# Recognition of a DUF302 Domain by a Three-Helix Minibinder

The target is a DUF302 domain-containing protein from an unclassified member of the Thermoplasmatales, and the sequence shown may be only one domain of it. The binder is a minibinder of 65 residues. Every structure, contact and ranking described here was computed; nothing was measured, and whether any of these designs binds in reality is unknown.

Target sequence: MPDGLYYREFASPFEKVLEDVKSKLVDSGFTVFAVIDHRKAAASVGMDMFPATVIIFGNPAGGTNLMKESPTMAIDMPSRILVLGNGATKVFFNKMEYVKERHSPGEKSEIGSKFDLKVIGLLESLA

Starting binder sequence: SRGAMGQYLRQGNEAKARRLYEQVKAVEALILASPDRDSPENRWLLRVAARMRADYEEYMRAKSR

Folding the sequences together gives this model.
């Protein structure tokens, strides 16, 4: 299991979990900037792929403050959730605590850590 | 528990569970020290933290029996 990823396995089918995650993020006040459907992208060049969708989302105020702490973090922002349907449906979240460590080793971010708990709390609230 | 803490512990991924536990405790302490700790969002975050912390601590007590 890769470092820096929160994950949770779900019994529900891929499409239901994907829609629940997107809805929960929007209902909680986040902006969804992009949805990257890797299976659809693979199909566009004639290749098969298991369901794998990345949701790119965030809050500009929080993101700006993190980038001012560590400017190179901009390359890894905004935040990302992966919904993966290779077997049981799994949701992964690329924690800001880990992204901060990549860009400023040994430094902690109160903003990033609190943001992580907010996202984790939303994902934990899913059935 | 169907949540992530329970899943990590049932899977034997104690390192991942411990990292999540430490993160949750750290954020809990930050919120409790904040002047806006009683805001609806912060009260909700404290409940999230408390649940995940309790799941880990319950597992550790049961393991040590």
């Amino acid at each position: 299991m890769p470092d820096g990823l929160y994950y949770r396995e779900f019994a529900s089918p891929f499409e239901k979990v994907l829609e629940d995650v997107k809805s929960k993020l929007v209902d909680s006040g986040f902006t969804v900037f992009a949805v990257i459907d890797h299976r659809k992208a693979a199909a566009s060049v004639g290749m098969d792929m298991f369901p794998a969708t990345v949701i790119i989302f965030g809050n500009p105020a929080g993101g700006t403050n993190l980038m001012k702490e560590s400017p190179t973090m901009a390359i890894d922002m905004p935040s990302r959730i992966l919904v993966l349907g290779n077997g049981a449906t799994k949701v992964f979240f690329n924690k800001m605590e880990y992204v901060k460590e990549r860009h400023s080793p040994g430094e902690k971010s109160e903003i990033g850590s609190k943001f992580d708990l907010k996202v984790i709390g939303l994902l934990e609230s899913l059935a | 528990s169907r949540g992530a803490m329970g899943q990590y512990l049932r899977q034997g991924n104690e390192a991942k569970a411990r990292r999540l536990y430490e993160q949750v405790k750290a954020v809990e302490a930050l919120i409790l020290a904040s002047p806006d700790r009683d805001s609806p969002e912060n009260r909700w975050l404290l409940r999230v933290a408390a649940r995940m912390r309790a799941d880990y601590e319950e597992y550790m007590r049961a393991k040590s029996r």

The site combined an edge of strand with a helical face. On the target, the strand residues Tyr6, Tyr7, Arg8 and Glu9 lay beside the loop residues Met1 and Asp3, while helical residues between Glu110 and Glu124 formed a second surface, with Glu97 at its margin. In the starting model, the binder's first helix met the strand through Ala4, Gln7, Tyr8 and Gln11. Its second helix ran from Lys16 and Arg19, near the target's first residues, to Val27 and Leu30 on the helical face. Its third helix covered Lys118, Gly121 and Leu122 with Trp44, flanked by Glu41, Asn42, Leu45, Val48 and Met52. The surface was therefore mixed: aromatic rings, a greasy patch around Leu117, and many charges. In each round, mutations were made to the template, the best design so far.

Round 1. The mutations were G3D, V27Q and L30R. In the template, loop residue Gly3 lay at the fringe of target Arg8 and Glu124, Val27 on helix 2 sat against Ser113, Lys114 and Leu117, and Leu30, further along that helix, rested on Glu110. The triple mutant scored far below the template in the prediction, and the template was kept. The model gave no clear placement for the new side chains, so their contacts cannot be read. One possible reason is that polar glutamine was a poorer partner for Leu117 than valine.

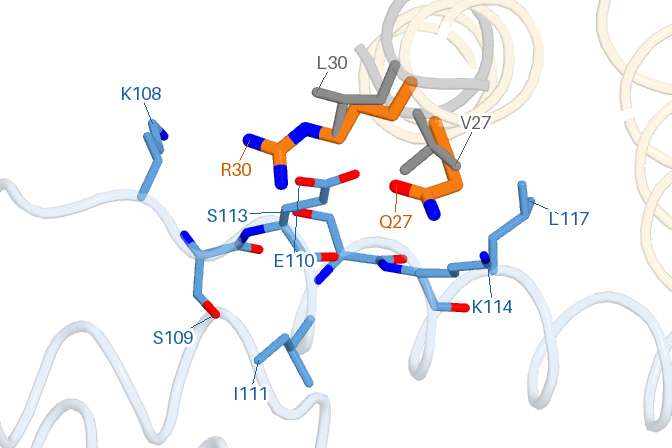
V27Q and L30R beside target residues Glu110, Ser113, Lys114 and Leu117, with the old side chains in gray, the new ones in orange and the target's in blue. In every panel, a dashed line is a polar contact in that particular model; the text goes by what most predictions agree on, which may be fewer bonds.

Round 2. I31L and L45Q were combined. Ile31, on helix 2, had only a marginal contact with target Lys114; Leu45, on helix 3, lay against Leu117 and Lys118. Predicted affinity fell sharply, and the template stood. Leu31 now rested on Lys114, and Gln45 kept both old neighbors while its side chain hydrogen-bonded to the backbone of Lys114. The binder's Asn42, however, lost its hydrogen bond to Lys114. Placing a polar amide against Leu117 may have cost more than the new hydrogen bond returned.

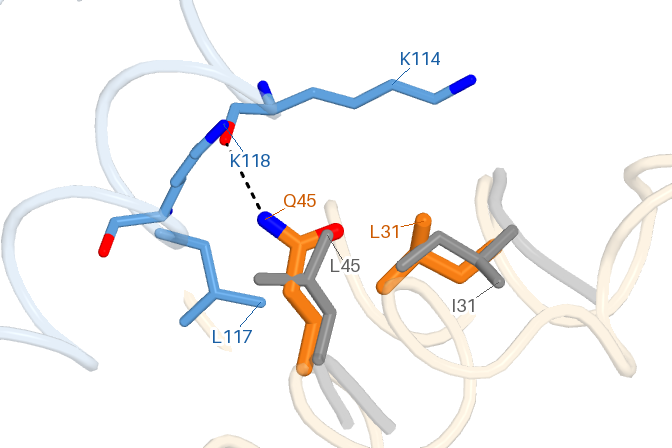
L45Q and I31L beside target residues Lys114, Leu117 and Lys118.

Round 3. Q23L and A26R both fell on helix 2. Gln23 had hydrogen-bonded to target Lys95 and Asp116 and lain against Glu97, whereas Ala26 had no lasting contact. The double mutant came out ahead in the prediction and became the new template. Leu23 settled against Ser113, and Arg26 formed a salt bridge with Glu97, although it also sat near the like-charged Lys108. The opposite charges of Arg26 and Glu97 offer a plausible reason for the gain, but the two mutations were not separated.

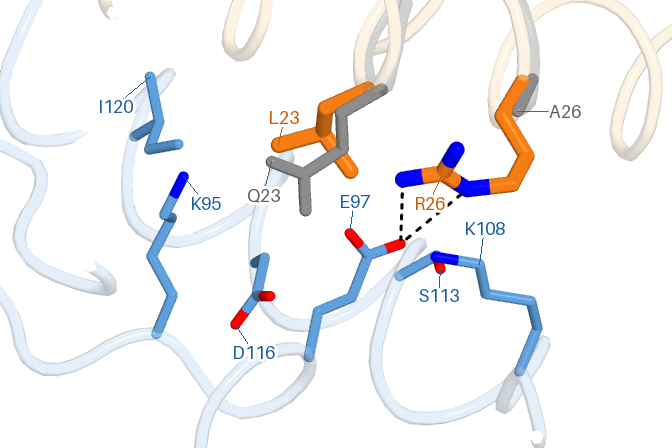
Q23L and A26R beside target residues Lys95, Glu97, Lys108, Ser113 and Asp116.

Round 4. G3W, Y8R and Q11V changed the loop and helix 1. Gly3 was still peripheral; the side chain of the binder's Tyr8 hydrogen-bonded to the backbone of target Tyr7 and lay against that residue, and Gln11 hydrogen-bonded to Tyr7 as well. The mutations were predicted to destabilize the complex severely, so the template did not change. The binder shifted on the target, and none of the three new side chains held a lasting contact. Lys16 gained a salt bridge with Glu124 and a hydrogen bond to the backbone of Tyr7, and Leu20 reached Tyr6, but Ala4 lost its contacts with Tyr6 and Glu124. Valine cannot replace glutamine's side-chain hydrogen bond, which may be part of the cause.

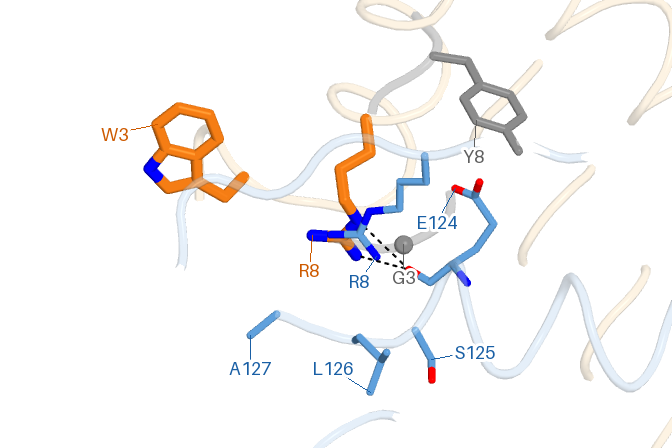
Y8R and G3W near target residues Arg8, Glu124 and Ala127, with the old binder laid onto the new pose.

Round 5. Q11L removed the polar group that hydrogen-bonded to target Tyr7, and L45F enlarged the side chain lying on Leu117 and Lys118. This pair scored far below the template in the prediction and was not carried forward. Leu11 only grazed Tyr7. Phe45 kept both of its neighbors, but nearby Glu41 and Trp44 lost their packing against Lys118, and Asn42 lost its hydrogen bond to Lys114. The greater bulk of phenylalanine may have disturbed these residues, though Q11L could also have contributed to the fall.

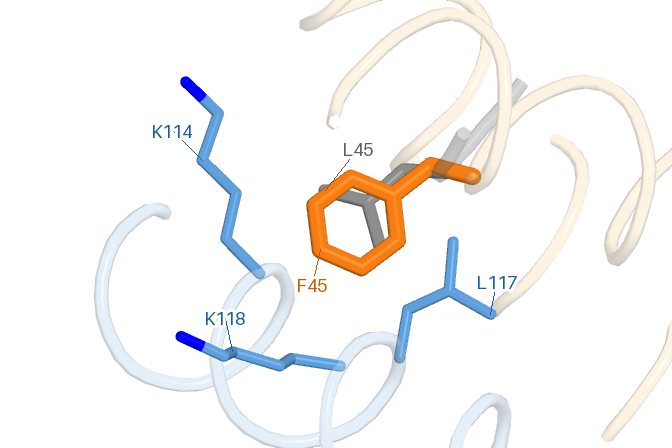
L45F beside target residues Lys114, Leu117 and Lys118.

Round 6. The mutations were A4E and V27H. Ala4, on helix 1, touched target Tyr6 and made a hydrogen bond to Glu124 through its own backbone; Val27 still rested on Ser113, Lys114 and Leu117. Predicted affinity dropped by a wide margin, leaving the template in place. The placement was too uncertain for new contacts to be described. A glutamate at position 4 would bring negative charge toward Glu124, a likely though unproven source of trouble.

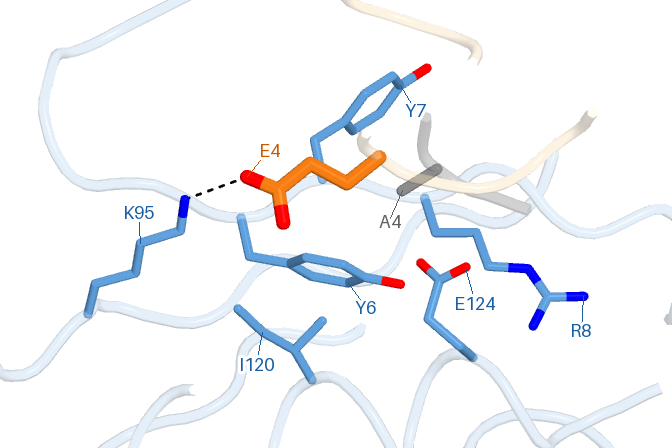
A4E beside target residues Tyr6, Tyr7, Arg8 and Glu124.

Round 7. Y8E replaced the tyrosine that contacted target Tyr7, and L30W enlarged the leucine beside Glu110. The pair came out far behind in the prediction, and the template was retained. Glu8 made no lasting contact. Trp30 spread over Ser109, Glu110 and Ser113, and Met52 gained Leu117, while Gln7 left Arg8 and Glu9 for Tyr7. Losing the aromatic ring and hydroxyl of Tyr8 probably mattered more than the wider contact at position 30, but the round did not isolate either change.

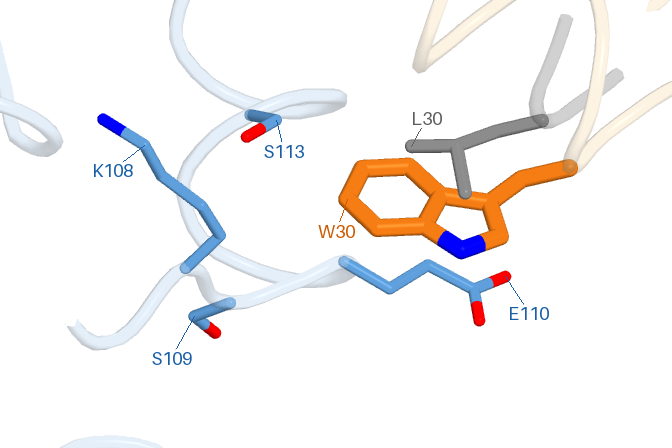
L30W beside target residues Lys108, Ser109, Glu110 and Ser113.

Round 8. R2P, K16S and R26K were introduced together. Arg2 was only marginally in contact with target Arg8. Lys16 lay against Met1 and Tyr7 and hydrogen-bonded to the backbone of Leu5, while Arg26 paired with Glu97 close to Lys108. The triple mutant was predicted to stabilize the complex, a plain gain, and became the template. The backbone of Pro2 hydrogen-bonded to Arg8, and Ser1 gained Phe10 and a hydrogen bond to the backbone of Ala11. Ser16 retained only slight contact. Lys26 kept the salt bridge without the close approach to Lys108, so relief from like charge may have helped.

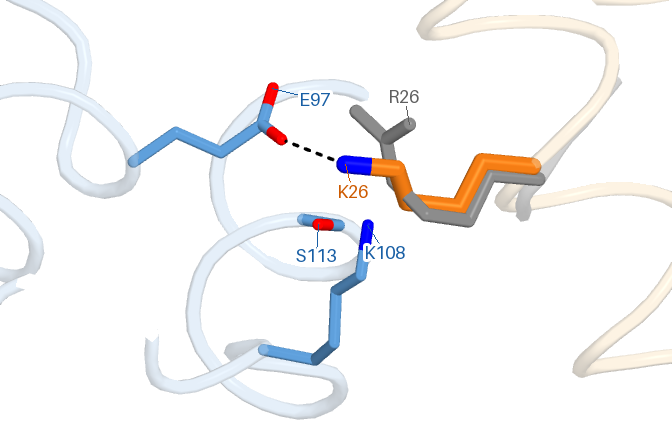
R26K beside target residues Glu97, Lys108 and Ser113.

Round 9. S1N altered the loop residue that contacted target Arg8, Phe10 and Ala11, and L30Y altered the leucine on Glu110. The prediction put this design level with the template, which was kept. Asn1 held its backbone hydrogen bond to Arg8 but lost Phe10 and Ala11. Tyr30 touched Lys114 as well as Glu110, and Lys26 gained a hydrogen bond to Ser113. These losses and gains may have offset each other.

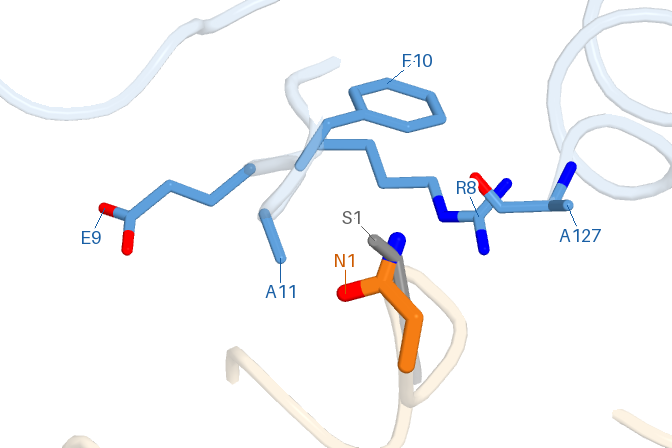
S1N beside target residues Arg8, Glu9, Phe10 and Ala11.

Round 10. A4N, S16I and L30H were tried together. Ala4 now touched target Tyr6 and Arg8 and kept its backbone hydrogen bond to Glu124; Ser16 was peripheral, and Leu30 rested on Glu110. The result was a steep fall in predicted affinity, and the template remained. Asn4 kept the old contacts and added a side-chain hydrogen bond to the backbone of Tyr7, Ile16 lay on Met1, and His30 hydrogen-bonded to Glu110. Ser1, however, lost all its listed contacts. The contacts at the mutated positions do not explain the drop.

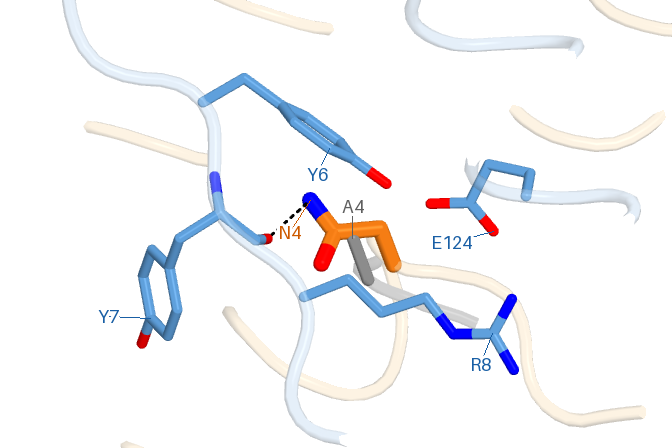
A4N beside target residues Tyr6, Tyr7, Arg8 and Glu124.

Round 11. Q7R and V27F changed helices 1 and 2. Gln7 lay against target Arg8 and Glu9, its side chain hydrogen-bonded to the backbone of Glu9, and Val27 occupied its usual place by Leu117. The double mutant was predicted to destabilize the complex strongly, and the template was unchanged. No reliable arrangement emerged from which to read contacts. An arginine at position 7 would probably meet like charge at Arg8, but the larger Phe27 may be equally responsible.

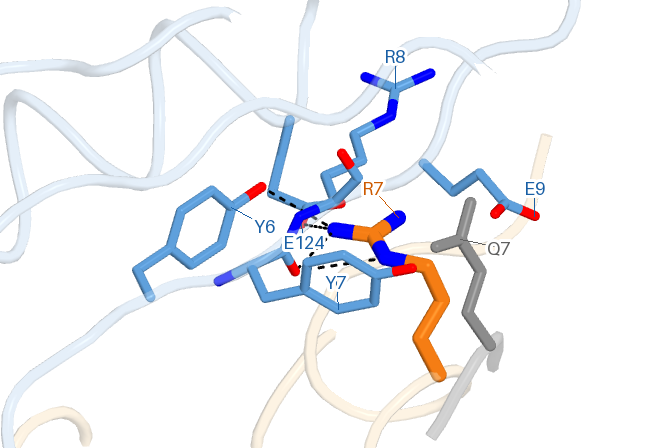
Q7R beside target residues Tyr7, Arg8 and Glu9.

Round 12. Y8W exchanged one aromatic residue for another beside target Tyr7, and L23K put a charge where leucine had touched Ser113 and Asp116. The design scored below the template in the prediction, by a clear but not extreme margin, and was set aside. Trp8 kept the hydrogen bond to the backbone of Tyr7 and added Tyr6, and Gln11 also came against Tyr7. Lys23 formed a salt bridge with Glu97, but Lys26 lost its own. The new charge thus seems to have replaced an existing attraction instead of adding one.

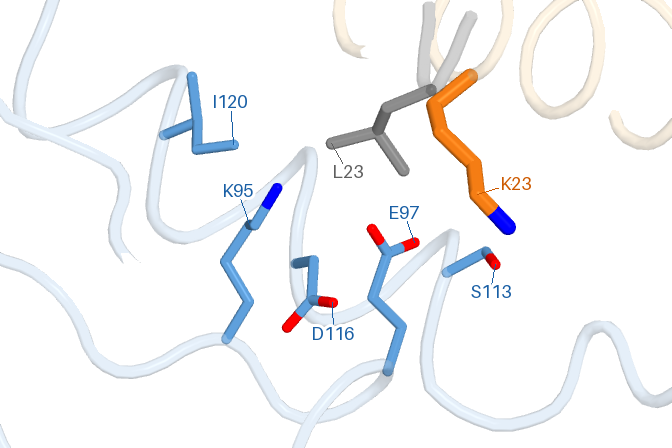
L23K beside target residues Lys95, Glu97, Ser113 and Asp116.

Round 13. L30E, S39E and M52L were combined. Leu30 rested on target Glu110, Ser39 in a loop had no lasting contact, and Met52 on helix 3 lay against Ile120. Predicted affinity was essentially unchanged, and the template was kept. Glu30 stood near the like-charged Glu110 but also touched Lys114, Glu39 remained free, and Leu52 moved to Glu124 while Leu20 took up Ile120. Attraction to Lys114 may have balanced the repulsion from Glu110.

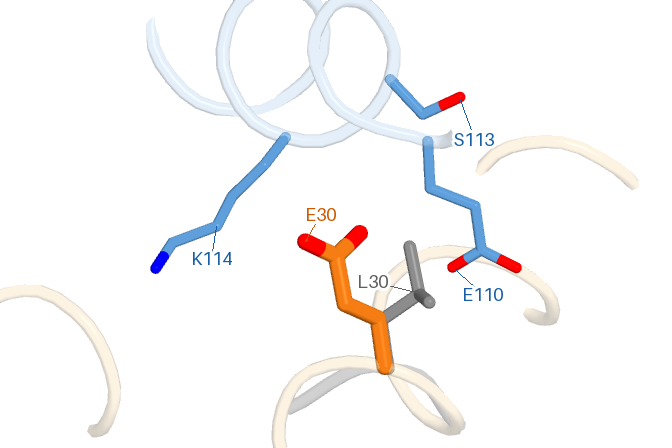
L30E beside target residues Glu110, Ser113 and Lys114.

Round 14. L23E, V24I and V48N were introduced. Leu23 touched target Ser113 and Asp116, Val24 only skimmed Leu117, and Val48 on helix 3 lay against Leu117 and Gly121. The triple mutant fell far behind in the prediction, and the template carried on. Glu23 formed a salt bridge with Lys95, Ile24 had no lasting contact, and Asn48 kept Gly121 but lost Leu117. Ala49 gained Leu117, while Leu45 lost Lys114. Asparagine's polarity probably suited the greasy neighborhood of Leu117 poorly, although the other mutations may have contributed.

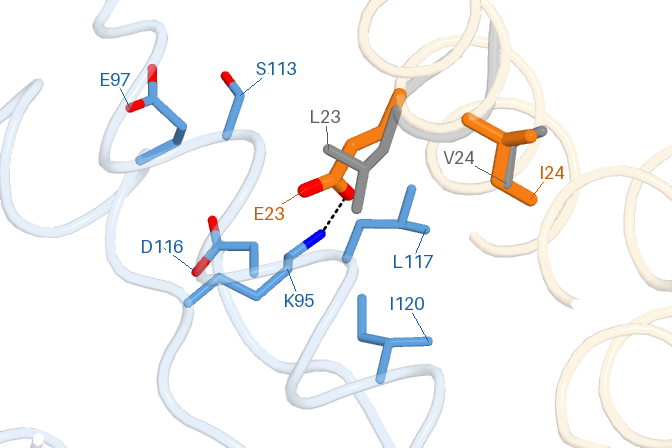
L23E and V24I beside target residues Lys95, Ser113, Asp116 and Leu117.

Round 15. Y8A cut back the tyrosine that lay on target Tyr7 and hydrogen-bonded to its backbone, and V48H replaced the valine on Leu117 and Gly121. The prediction placed this pair far below the template, which was retained. The new contacts could not be assigned with any confidence. Alanine has neither the ring nor the hydroxyl of tyrosine, which may account for some of the loss, but V48H was not tested apart from it.

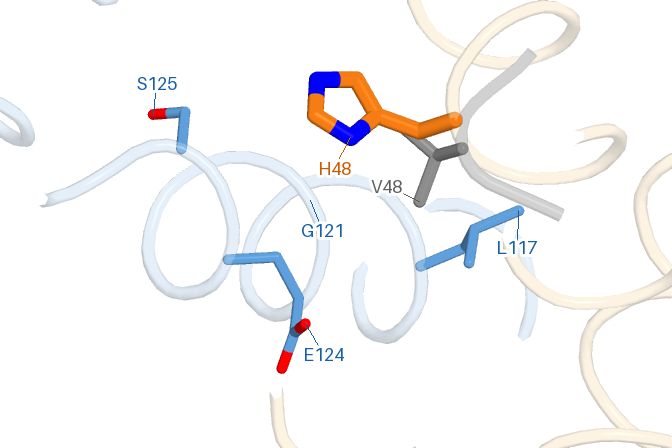
V48H beside target residues Leu117, Gly121 and Glu124.

Round 16. S1W enlarged the small residue that contacted target Arg8, Phe10 and Ala11, and L23D placed an acid near Ser113 and Asp116. Predicted affinity again fell heavily, and the template stayed. Trp1 held no lasting contact. Asp23 formed a salt bridge with Lys95, and Gln11 hydrogen-bonded to Glu9, but Lys26 lost its salt bridge with Glu97 and Leu45 lost Lys114. Tryptophan may simply have been too large for the place serine had occupied.

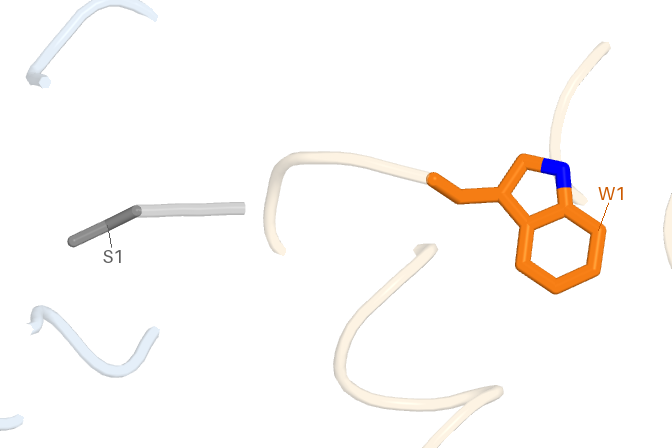
S1W with the old binder laid onto the new pose; no target residue is close enough to be drawn.

Round 17. L30M and L45N were paired. Leu30 sat on target Glu110, and Leu45 covered Lys114, Leu117 and Lys118. The pair was predicted to weaken the complex greatly and did not displace the template. Met30 reached Lys114 as well as Glu110, but Asn45 retained only Leu117. Lys26 gained a hydrogen bond to Ser113, and Trp44 gained Ser125 and a hydrogen bond to the backbone of Gly121 while losing Lys118 and Leu122. Asn42 lost its hydrogen bond to Lys114. The shorter, polar Asn45 was probably a poor substitute for leucine.

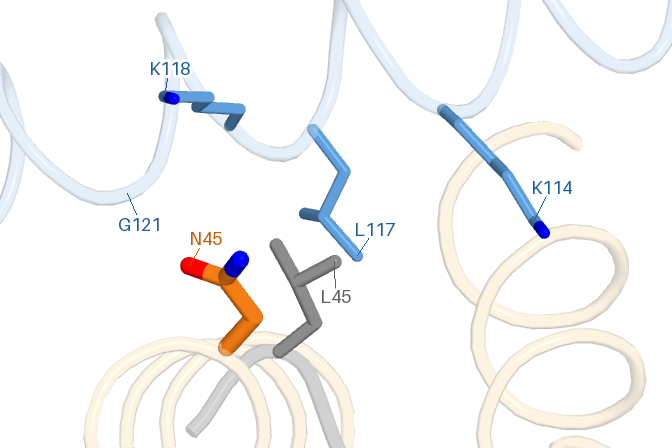
L45N beside target residues Lys114, Leu117, Lys118 and Gly121.

Round 18. N13V removed a loop side chain that hydrogen-bonded to target Tyr7, and E41W replaced the glutamate that contacted Lys118 and formed a salt bridge with it. The design came out far behind in the prediction, and the template was kept. Val13 had only slight contact with Tyr7, and Trp41 still lay on Lys118, but without the salt bridge. Hydrogen bonds from Gln11 to Tyr7 and from Asn42 to Lys114 disappeared, as did Trp44's contact with Lys118. Tryptophan's lack of negative charge may explain part of the fall.

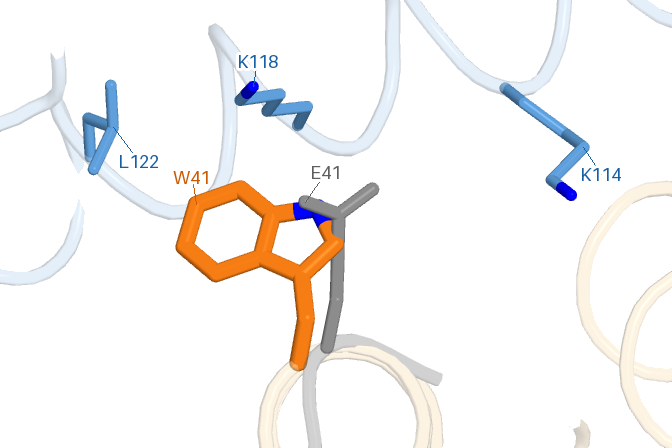
E41W beside target residues Lys114, Lys118 and Leu122.

The best design overall was the template set in Round 8. It differed from the start by R2P, K16S, Q23L and A26K, and its predicted affinity was far higher than that of the starting design. Its interface was modelled with confidence.

Final binder sequence: SPGAMGQYLRQGNEASARRLYELVKKVEALILASPDRDSPENRWLLRVAARMRADYEEYMRAKSR

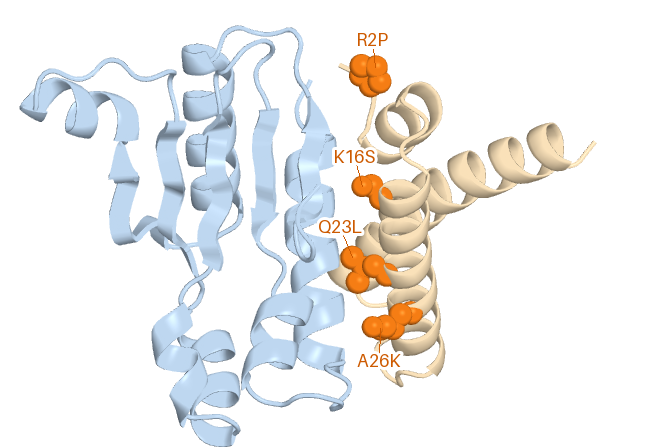
The whole final complex, with the target in pale blue, the binder in pale orange and the side chains that differ from the start as orange spheres.

What this target wants, as far as the predictions show, is a binder that treats its two surfaces differently. Against the strand, they favor a small residue at position 4, an uncharged polar one at 7, tyrosine at 8, and hydrogen-bonding side chains at 11 and 13, where Gln11 and Asn13 both reach target Tyr7. Every departure at these positions came with a predicted loss, though always alongside other mutations. At the binder's start, Ser1 and Pro2 suited the loop after the strand; asparagine was tolerated at position 1, while tryptophan accompanied a large loss.

Against the helical face, the predictions favor compact, nonpolar side chains around target Leu117: valine at 27 and 48, and leucine at 45. Polar replacements at all three fared badly, as did phenylalanine at 27 and 45, but none was tested alone. Leucine at 23 belonged to an improved design, and lysine, glutamate and aspartate there all accompanied losses, even with new salt bridges. Charge appears most useful at the margins: a positive residue at 26 facing Glu97, with lysine avoiding the close approach to Lys108, and a glutamate at 41 facing Lys118. Position 30 looks more permissive, since tyrosine and glutamate both appeared in designs level with the template. The main things to avoid are polar or oversized groups near Leu117, and new charges that disturb contacts already in place.